Edits to a minibinder against HpaR

The target is the homoprotocatechuate degradation operon regulator HpaR, from Pseudomonadota.

Target sequence: MTSTQKNIPLLLMRVRELMMRNFRPILTEWNLTEQQWRILRALYESKTLEPRELCDICCILSPSMAGILKRMEELNLIVKVPSKLDKRRVLVEIYPGVESMVKKILEANMKAYDAFAKQIGENLLIELEANLVSVLQKQAELEESMD

Starting binder sequence: GLETLIQMVEDDIQADIDYILKEAKKKGNKKALKKVEKFEKVFNKLKDNGKGKEIYDNQAILQTALIQIFALLS

Here is the predicted structure of the unmutated complex.
Amino acid sequence: MTSTQKNIPLLLMRVRELMMRNFRPILTEWNLTEQQWRILRALYESKTLEPRELCDICCILSPSMAGILKRMEELNLIVKVPSKLDKRRVLVEIYPGVESMVKKILEANMKAYDAFAKQIGENLLIELEANLVSVLQKQAELEESMD
Amino acid sequence: GLETLIQMVEDDIQADIDYILKEAKKKGNKKALKKVEKFEKVFNKLKDNGKGKEIYDNQAILQTALIQIFALLS
């Protein structure tokens, strides 16, 4: 792969792994897999979500999601509650009191991010994030216009 | 501990493999079937050789590969 060929997916994968080398030890210390953390963070931000929504947000296939949620329920990390709108549907929420653990992990991740940002260049990461968000927002706009 | 986390990741990956195998066979999708069978061979070799830490450290790469194989079924 050279400068004359676009390979954005590989670059994104490589940059992701560069960052995750700093974050994964924190998750291991808290006894969480990357997928469990993605789920907890999504629920922390959105309060309640359906398993299908979690699959989309967290980039997790349905078979893995089913097993992950069962294990997280057994570990008292999440609860499943019936939907008020359709009692056959299940909503997922963070287990009561686990929000404080999520906040501590977010703080630890922020410190690791800040150290990484100082090493790589804070403005570079700000620009990278802005571009990534813009791509995702544009795709969402295109999908809404097709409805 | 770490060993428990490794096992969780291995179980989750295996669940996705099993699902993709079942769906590929059901739909007669030979391309997806060949790809997931090759993936499973490599994955099993890693497990059998005690490379659970490598699986754990590369879980996102492995999971992304399975998502790409699954997309062949749509």

All structures and binding changes described here are computed predictions, not laboratory measurements.

Variant 1. The starting design is the first template, and the edits are A15->E/D16->N. Binder A15 grazes target P63, while D16 rests against target L61 and S64 and hydrogen-bonds to the serine's side chain and backbone. The result is a looser predicted binder than the template. N16 keeps both bonds but packs only against L61, E15 makes glancing contacts, and binder Q63 loses its hold on target Q35 and R38. That distant loss may contribute, though neither edit can be singled out.

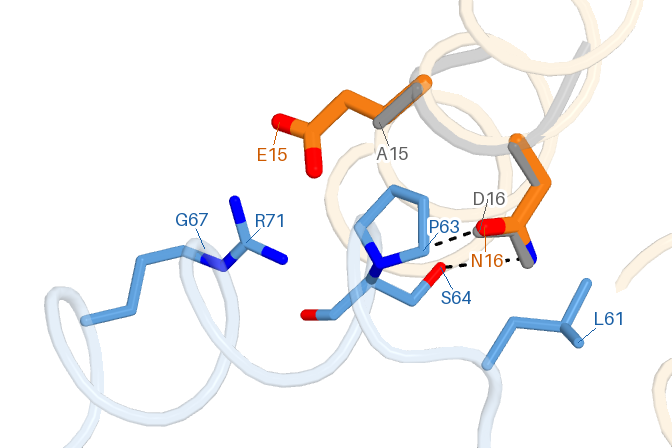
A15->E/D16->N near target L61, P63, S64 and G67, with old side chains gray, new ones orange and target residues blue. Here and below, any dashes link polar atoms that lie close in one sampled model; a bond that most other predictions lack is treated as absent in the text.

Variant 2. L66->W enlarges a residue on the binder's third helix that only brushes target L61. This variant is predicted to bind far less tightly than the template. It has no reliable placement on the target. The indole may be too bulky here, but the faint original contact does not explain so large a loss.

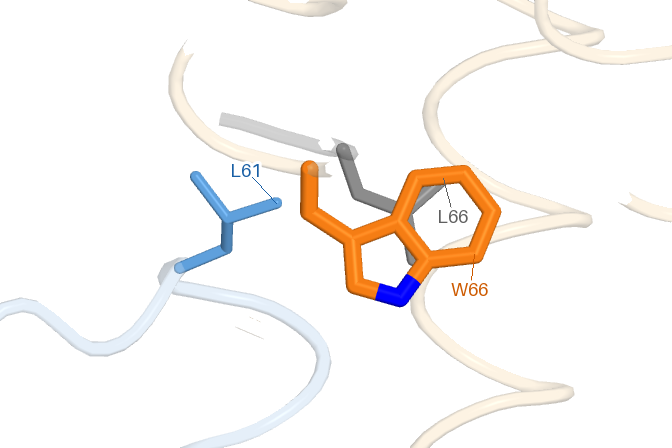
L66->W beside target L61.

Variant 3. M8->R replaces a first-helix methionine that lies against target T33 and R71. The edit weakens predicted binding. The modelled complex is too uncertain to give new contacts, but a positive charge next to target R71 is a plausible source of repulsion.

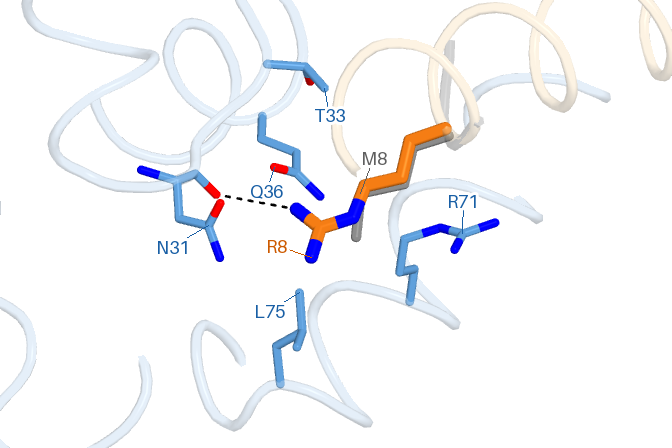
M8->R with target T33, Q36, R71 and L75.

Variant 4. G1->Y/I20->L changes the binder's first residue, whose backbone hydrogen-bonds to target N31, and an isoleucine that just reaches target L61. Should the pair be adopted, the target is expected to be held more weakly. Y1 leans on N31 without the hydrogen bond, and L20 makes no lasting contact. The lost bond may matter, although the two effects cannot be separated.

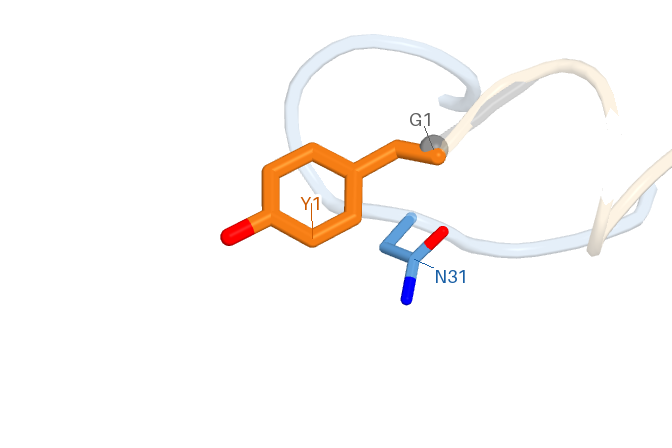
G1->Y beside target N31.

Variant 5. L5->H/Y56->S alters two residues that meet at target T28. Binder L5 nestles against target T28, N31 and L32, while Y56 lies along target R24 and hydrogen-bonds to T28. The resulting design is modelled as a far looser binder than the template. No dependable bound arrangement emerges. Histidine is more polar than leucine and serine lacks tyrosine's reach, so either could undo the packing on this patch.

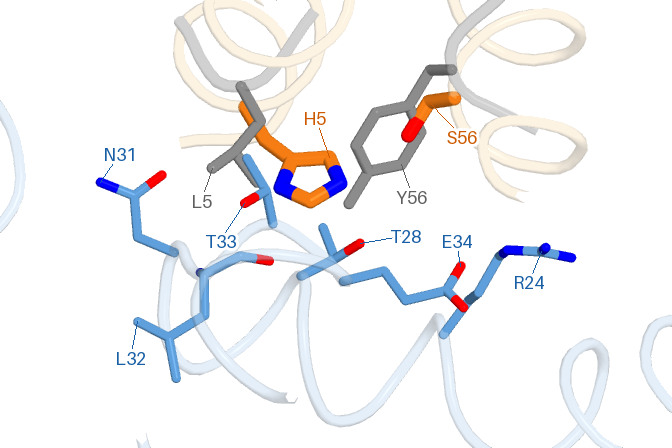
L5->H/Y56->S with target R24, T28, N31 and L32.

Variant 6. F70->I removes an aromatic ring that sits against target L61. In the prediction, this variant binds less tightly than the template. I70 still meets L61, and binder A60 gains packing against target R16, so the contacts do not account for the decline.

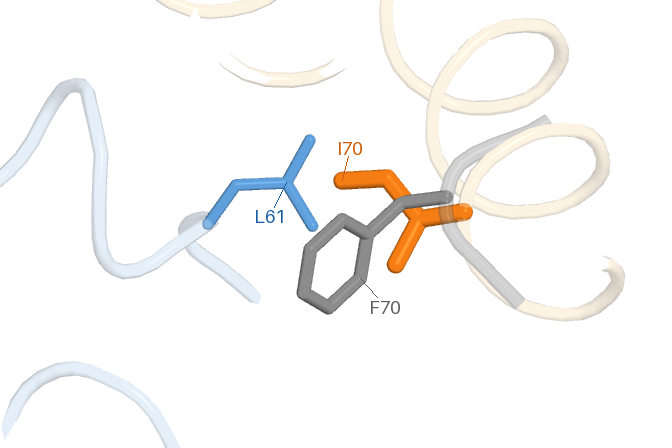
F70->I beside target L61.

Variant 7. D16->A/I61->W removes the aspartate bonded to target S64 and enlarges binder I61, which touches target M13. Together the edits weaken computed binding. The binder's position becomes uncertain. Alanine cannot make the aspartate's side-chain hydrogen bonds and tryptophan might crowd M13, so either edit could be responsible.

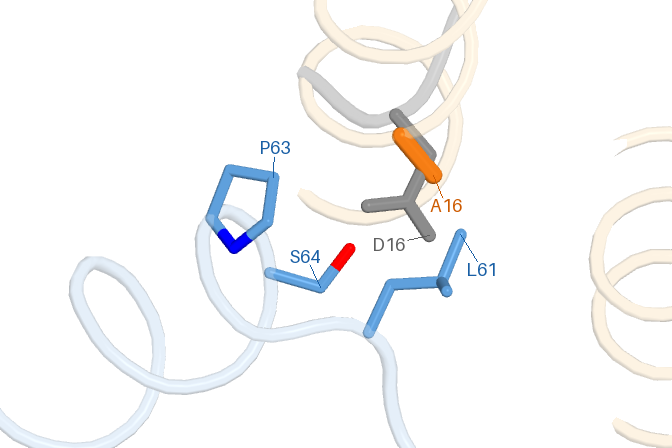
D16->A with target L61, P63 and S64.

Variant 8. Y56->D changes only the tyrosine that lies along target R24 and bonds to target T28. With this edit, the target is predicted to be held far more weakly. No trustworthy complex is obtained. Although aspartate could in principle pair with arginine, the site probably needs the ring's surface and reach, which the serine in variant 5 also lacks.

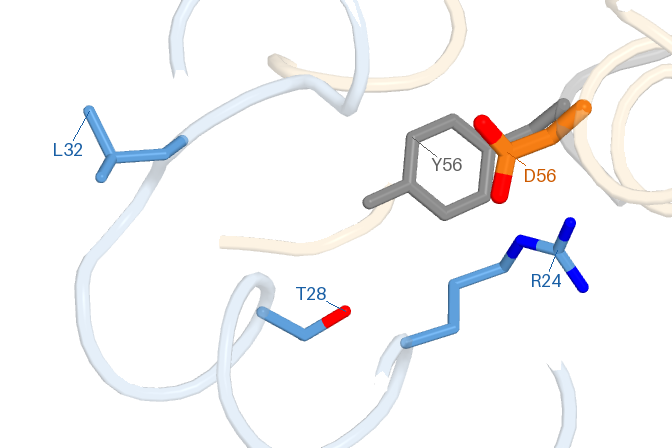
Y56->D with target R24, T28 and L32.

Variant 9. D16->L/Q63->T edits two polar contacts: binder D16 bonds to target S64, and binder Q63 to target Q35 and R38. The product is a much looser predicted binder than the template. Its contacts cannot be read with confidence. Leucine's side chain forms no hydrogen bonds and threonine is shorter than glutamine, so both links may fail at once.

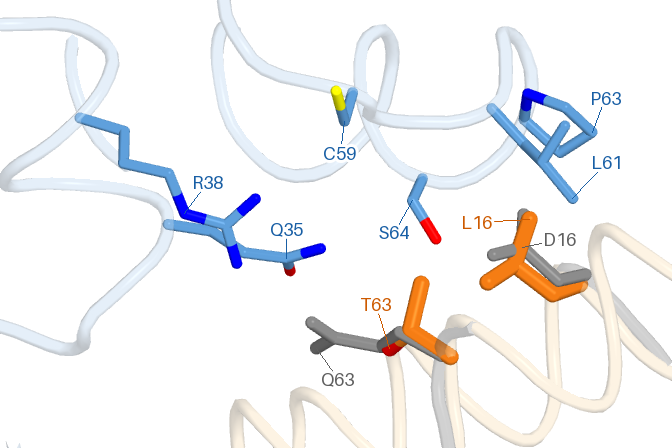
D16->L/Q63->T overlaid on the template's pose, with target Q35, R38, L61 and S64.

Variant 10. L5->Q/M8->L replaces the leucine against target T28, N31 and L32 and the methionine against target T33 and R71. This variant is expected to bind far less tightly than the template. It finds no well-defined position. As in variant 5, a more polar residue at binder position 5 is a suspect, but in both cases a second edit clouds the reading.

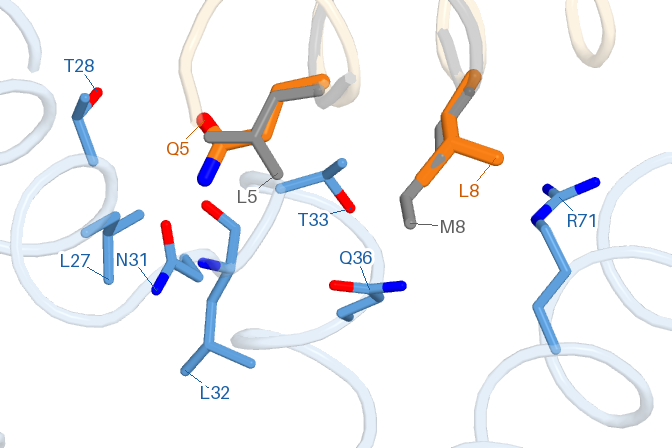
L5->Q/M8->L with target T28, N31, L32, T33 and R71.

Variant 11. M8->Q/F70->T puts polar residues in place of the methionine on target T33 and R71 and the phenylalanine on target L61. The pair strengthens predicted binding, and this variant becomes the template. Q8 stays against R71 and hydrogen-bonds to target Q36, while T70 still meets L61. Binder D12 also gains packing with target S64, and binder I67 with target C59. A neutral amide may suit the surroundings of R71 better than arginine does, but neither edit is tested alone.

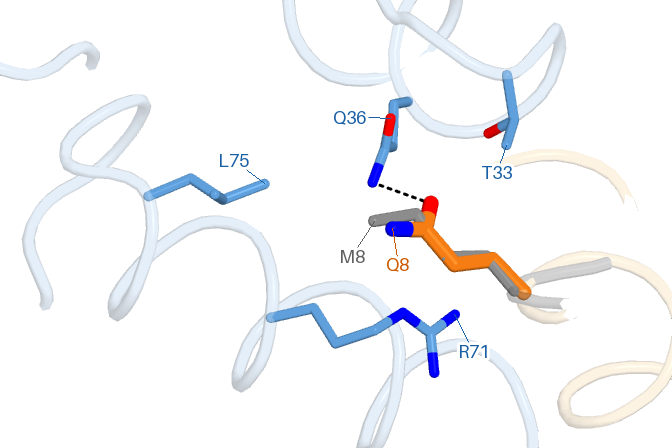
M8->Q with target T33, Q36, R71 and L75.

Variant 12. E40->S changes a residue on the binder's second helix that has no persistent contact with the target. Should it be adopted, the target is expected to be held about equally tightly, and the template stays unchanged. S40 makes no stable contact either, which probably explains the indifference.

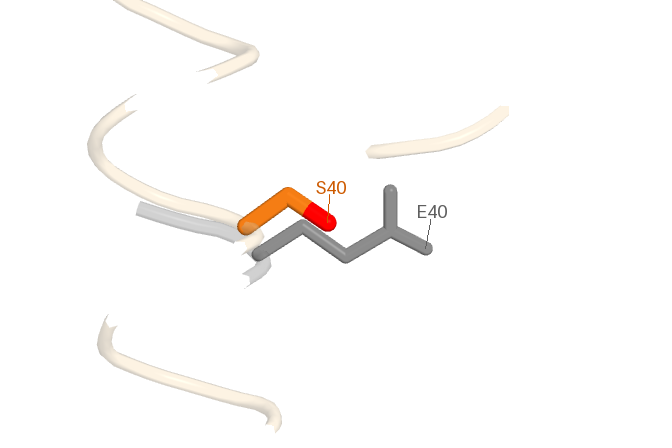
E40->S, with no target residue near enough to be drawn.

Variant 13. Q59->S/A60->G shortens two neighbours on the third helix. Binder Q59 rests on target E34, and A60 lightly touches target R16 and E34. The result is a tighter predicted binder than the template, and both edits are carried forward. S59 hydrogen-bonds to target Q35, G60 skims target R16, E34, Q35 and R38, and binder D57 gains packing against target R24. Smaller residues may let the helix settle more snugly, though the gain belongs to the pair.

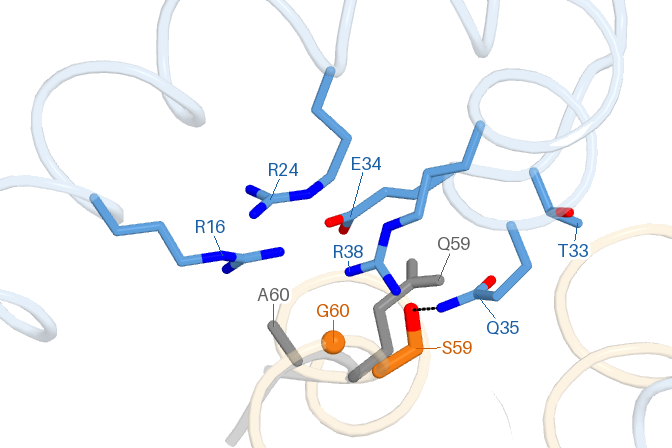
Q59->S/A60->G with target R16, R24, E34, Q35 and R38.

Variant 14. L2->E/L66->K places charges at two leucines that make only glancing contact, L2 with target T28 and L66 with target L61. These edits greatly weaken modelled binding. No clear binding mode remains, and such marginal contacts do not explain why. Variant 2 also loses heavily on replacing L66, so that leucine may support the binder's own structure.

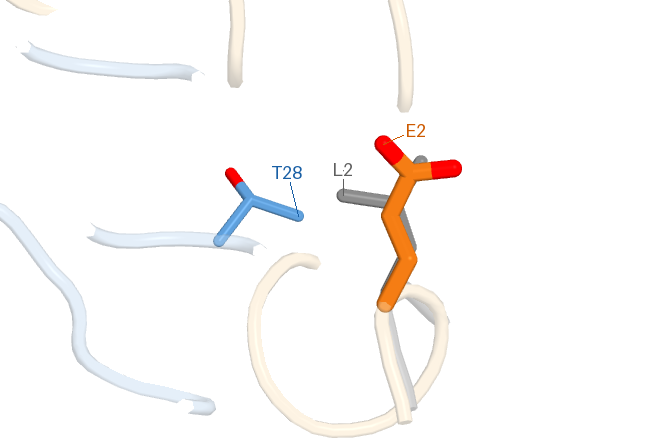
L2->E beside target T28.

Variant 15. S59->A/Q63->E alters two binder residues that each hydrogen-bond to target Q35, with Q63 also packing against it. With both in place, the computed hold on the target is weaker. A59 loses its bond and scarcely reaches Q35, whereas E63 keeps its contacts there and adds a salt bridge to target R38. The new charge pair may fail to repay the lost hydroxyl, or the glutamate may carry a cost of its own.

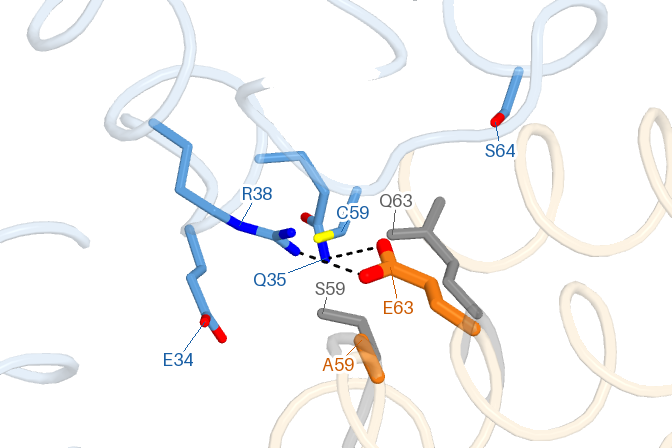
S59->A/Q63->E with target E34, Q35 and R38.

Variant 16. L5->Y/I20->W introduces two large aromatic residues. In the template, L5 fits against target T28, N31, L32 and T33, and I20 grazes target L61. The outcome is a far looser predicted binder than the template. Its placement is unreliable. Tyrosine may overfill a site suited to leucine, consistent with the other losses involving position 5, but the tryptophan could also contribute.

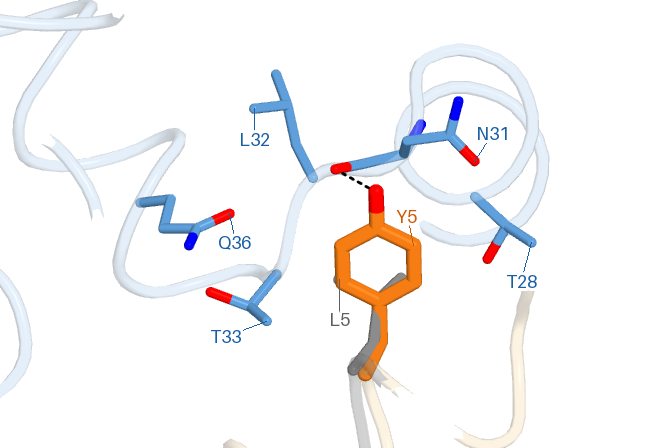
L5->Y with target T28, N31, L32 and T33.

Variant 17. Q8->W replaces the glutamine that bonds to target Q36 and lies against target R71. This variant is predicted to bind more tightly than the template and takes its place. W8 gives up the hydrogen bond but spreads across target T33, Q36, R71 and L75, while binder D12 loses its packing with target S64. The broad, uncharged indole probably gains more by covering this patch and reaching the hydrophobic L75 than it loses with the bond.

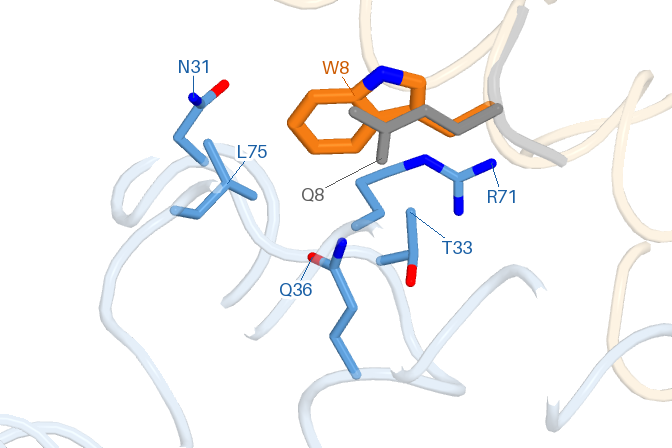
Q8->W with target T33, Q36, R71 and L75.

The best design overall is variant 17, which carries M8->W/Q59->S/A60->G/F70->T relative to the start. Its predicted binding is far stronger than the starting design's, and its interface is modelled with confidence.

Final binder sequence: GLETLIQWVEDDIQADIDYILKEAKKKGNKKALKKVEKFEKVFNKLKDNGKGKEIYDNSGILQTALIQITALLS

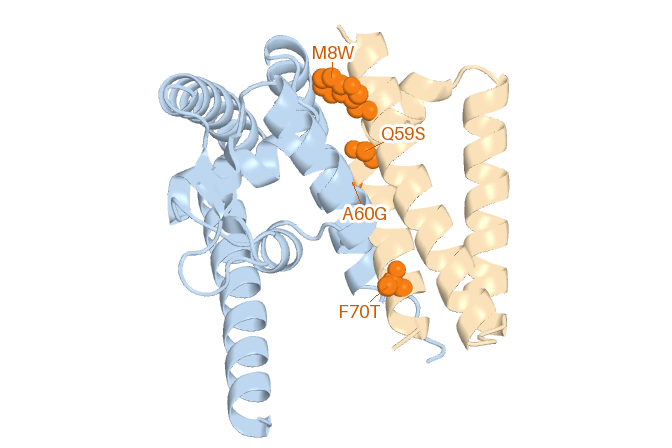
The whole final complex, with the target pale blue, the binder pale orange and side chains that differ from the start as orange spheres.

The predictions favor an interface carried by the binder's first and third helices. On the first, position 8 does best with a large, uncharged aromatic spanning target T33, Q36, R71 and L75, the only gain traced to a single edit. Leucine is favored at position 5, against target T28 and N31 to T33, and aspartate at 16, bonded to target S64, although both are only ever edited alongside another residue. Binder V9 on target T33, the D12 salt bridge to target R71 and Y19 on target P63 add contacts whose importance is untested.

On the third helix, the predictions favor tyrosine at 56 for target R24 and T28, the small serine and glycine pair at 59 and 60, and glutamine at 63, which joins S59 in bonding to target Q35. Binder I61 covers target M13, while I67 and T70 meet target L61. Threonine at 70 is supported only as part of a pair, and isoleucine there fares worse than phenylalanine.

The predictions argue most directly against arginine at binder position 8, aspartate at 56 and tryptophan at 66. Paired edits also counsel against polar or bulkier residues at 5 and against removing the hydrogen bonds to target S64 and Q35. L66 is best kept despite its faint contact, and an added contact, even a salt bridge, does not by itself mean tighter predicted binding.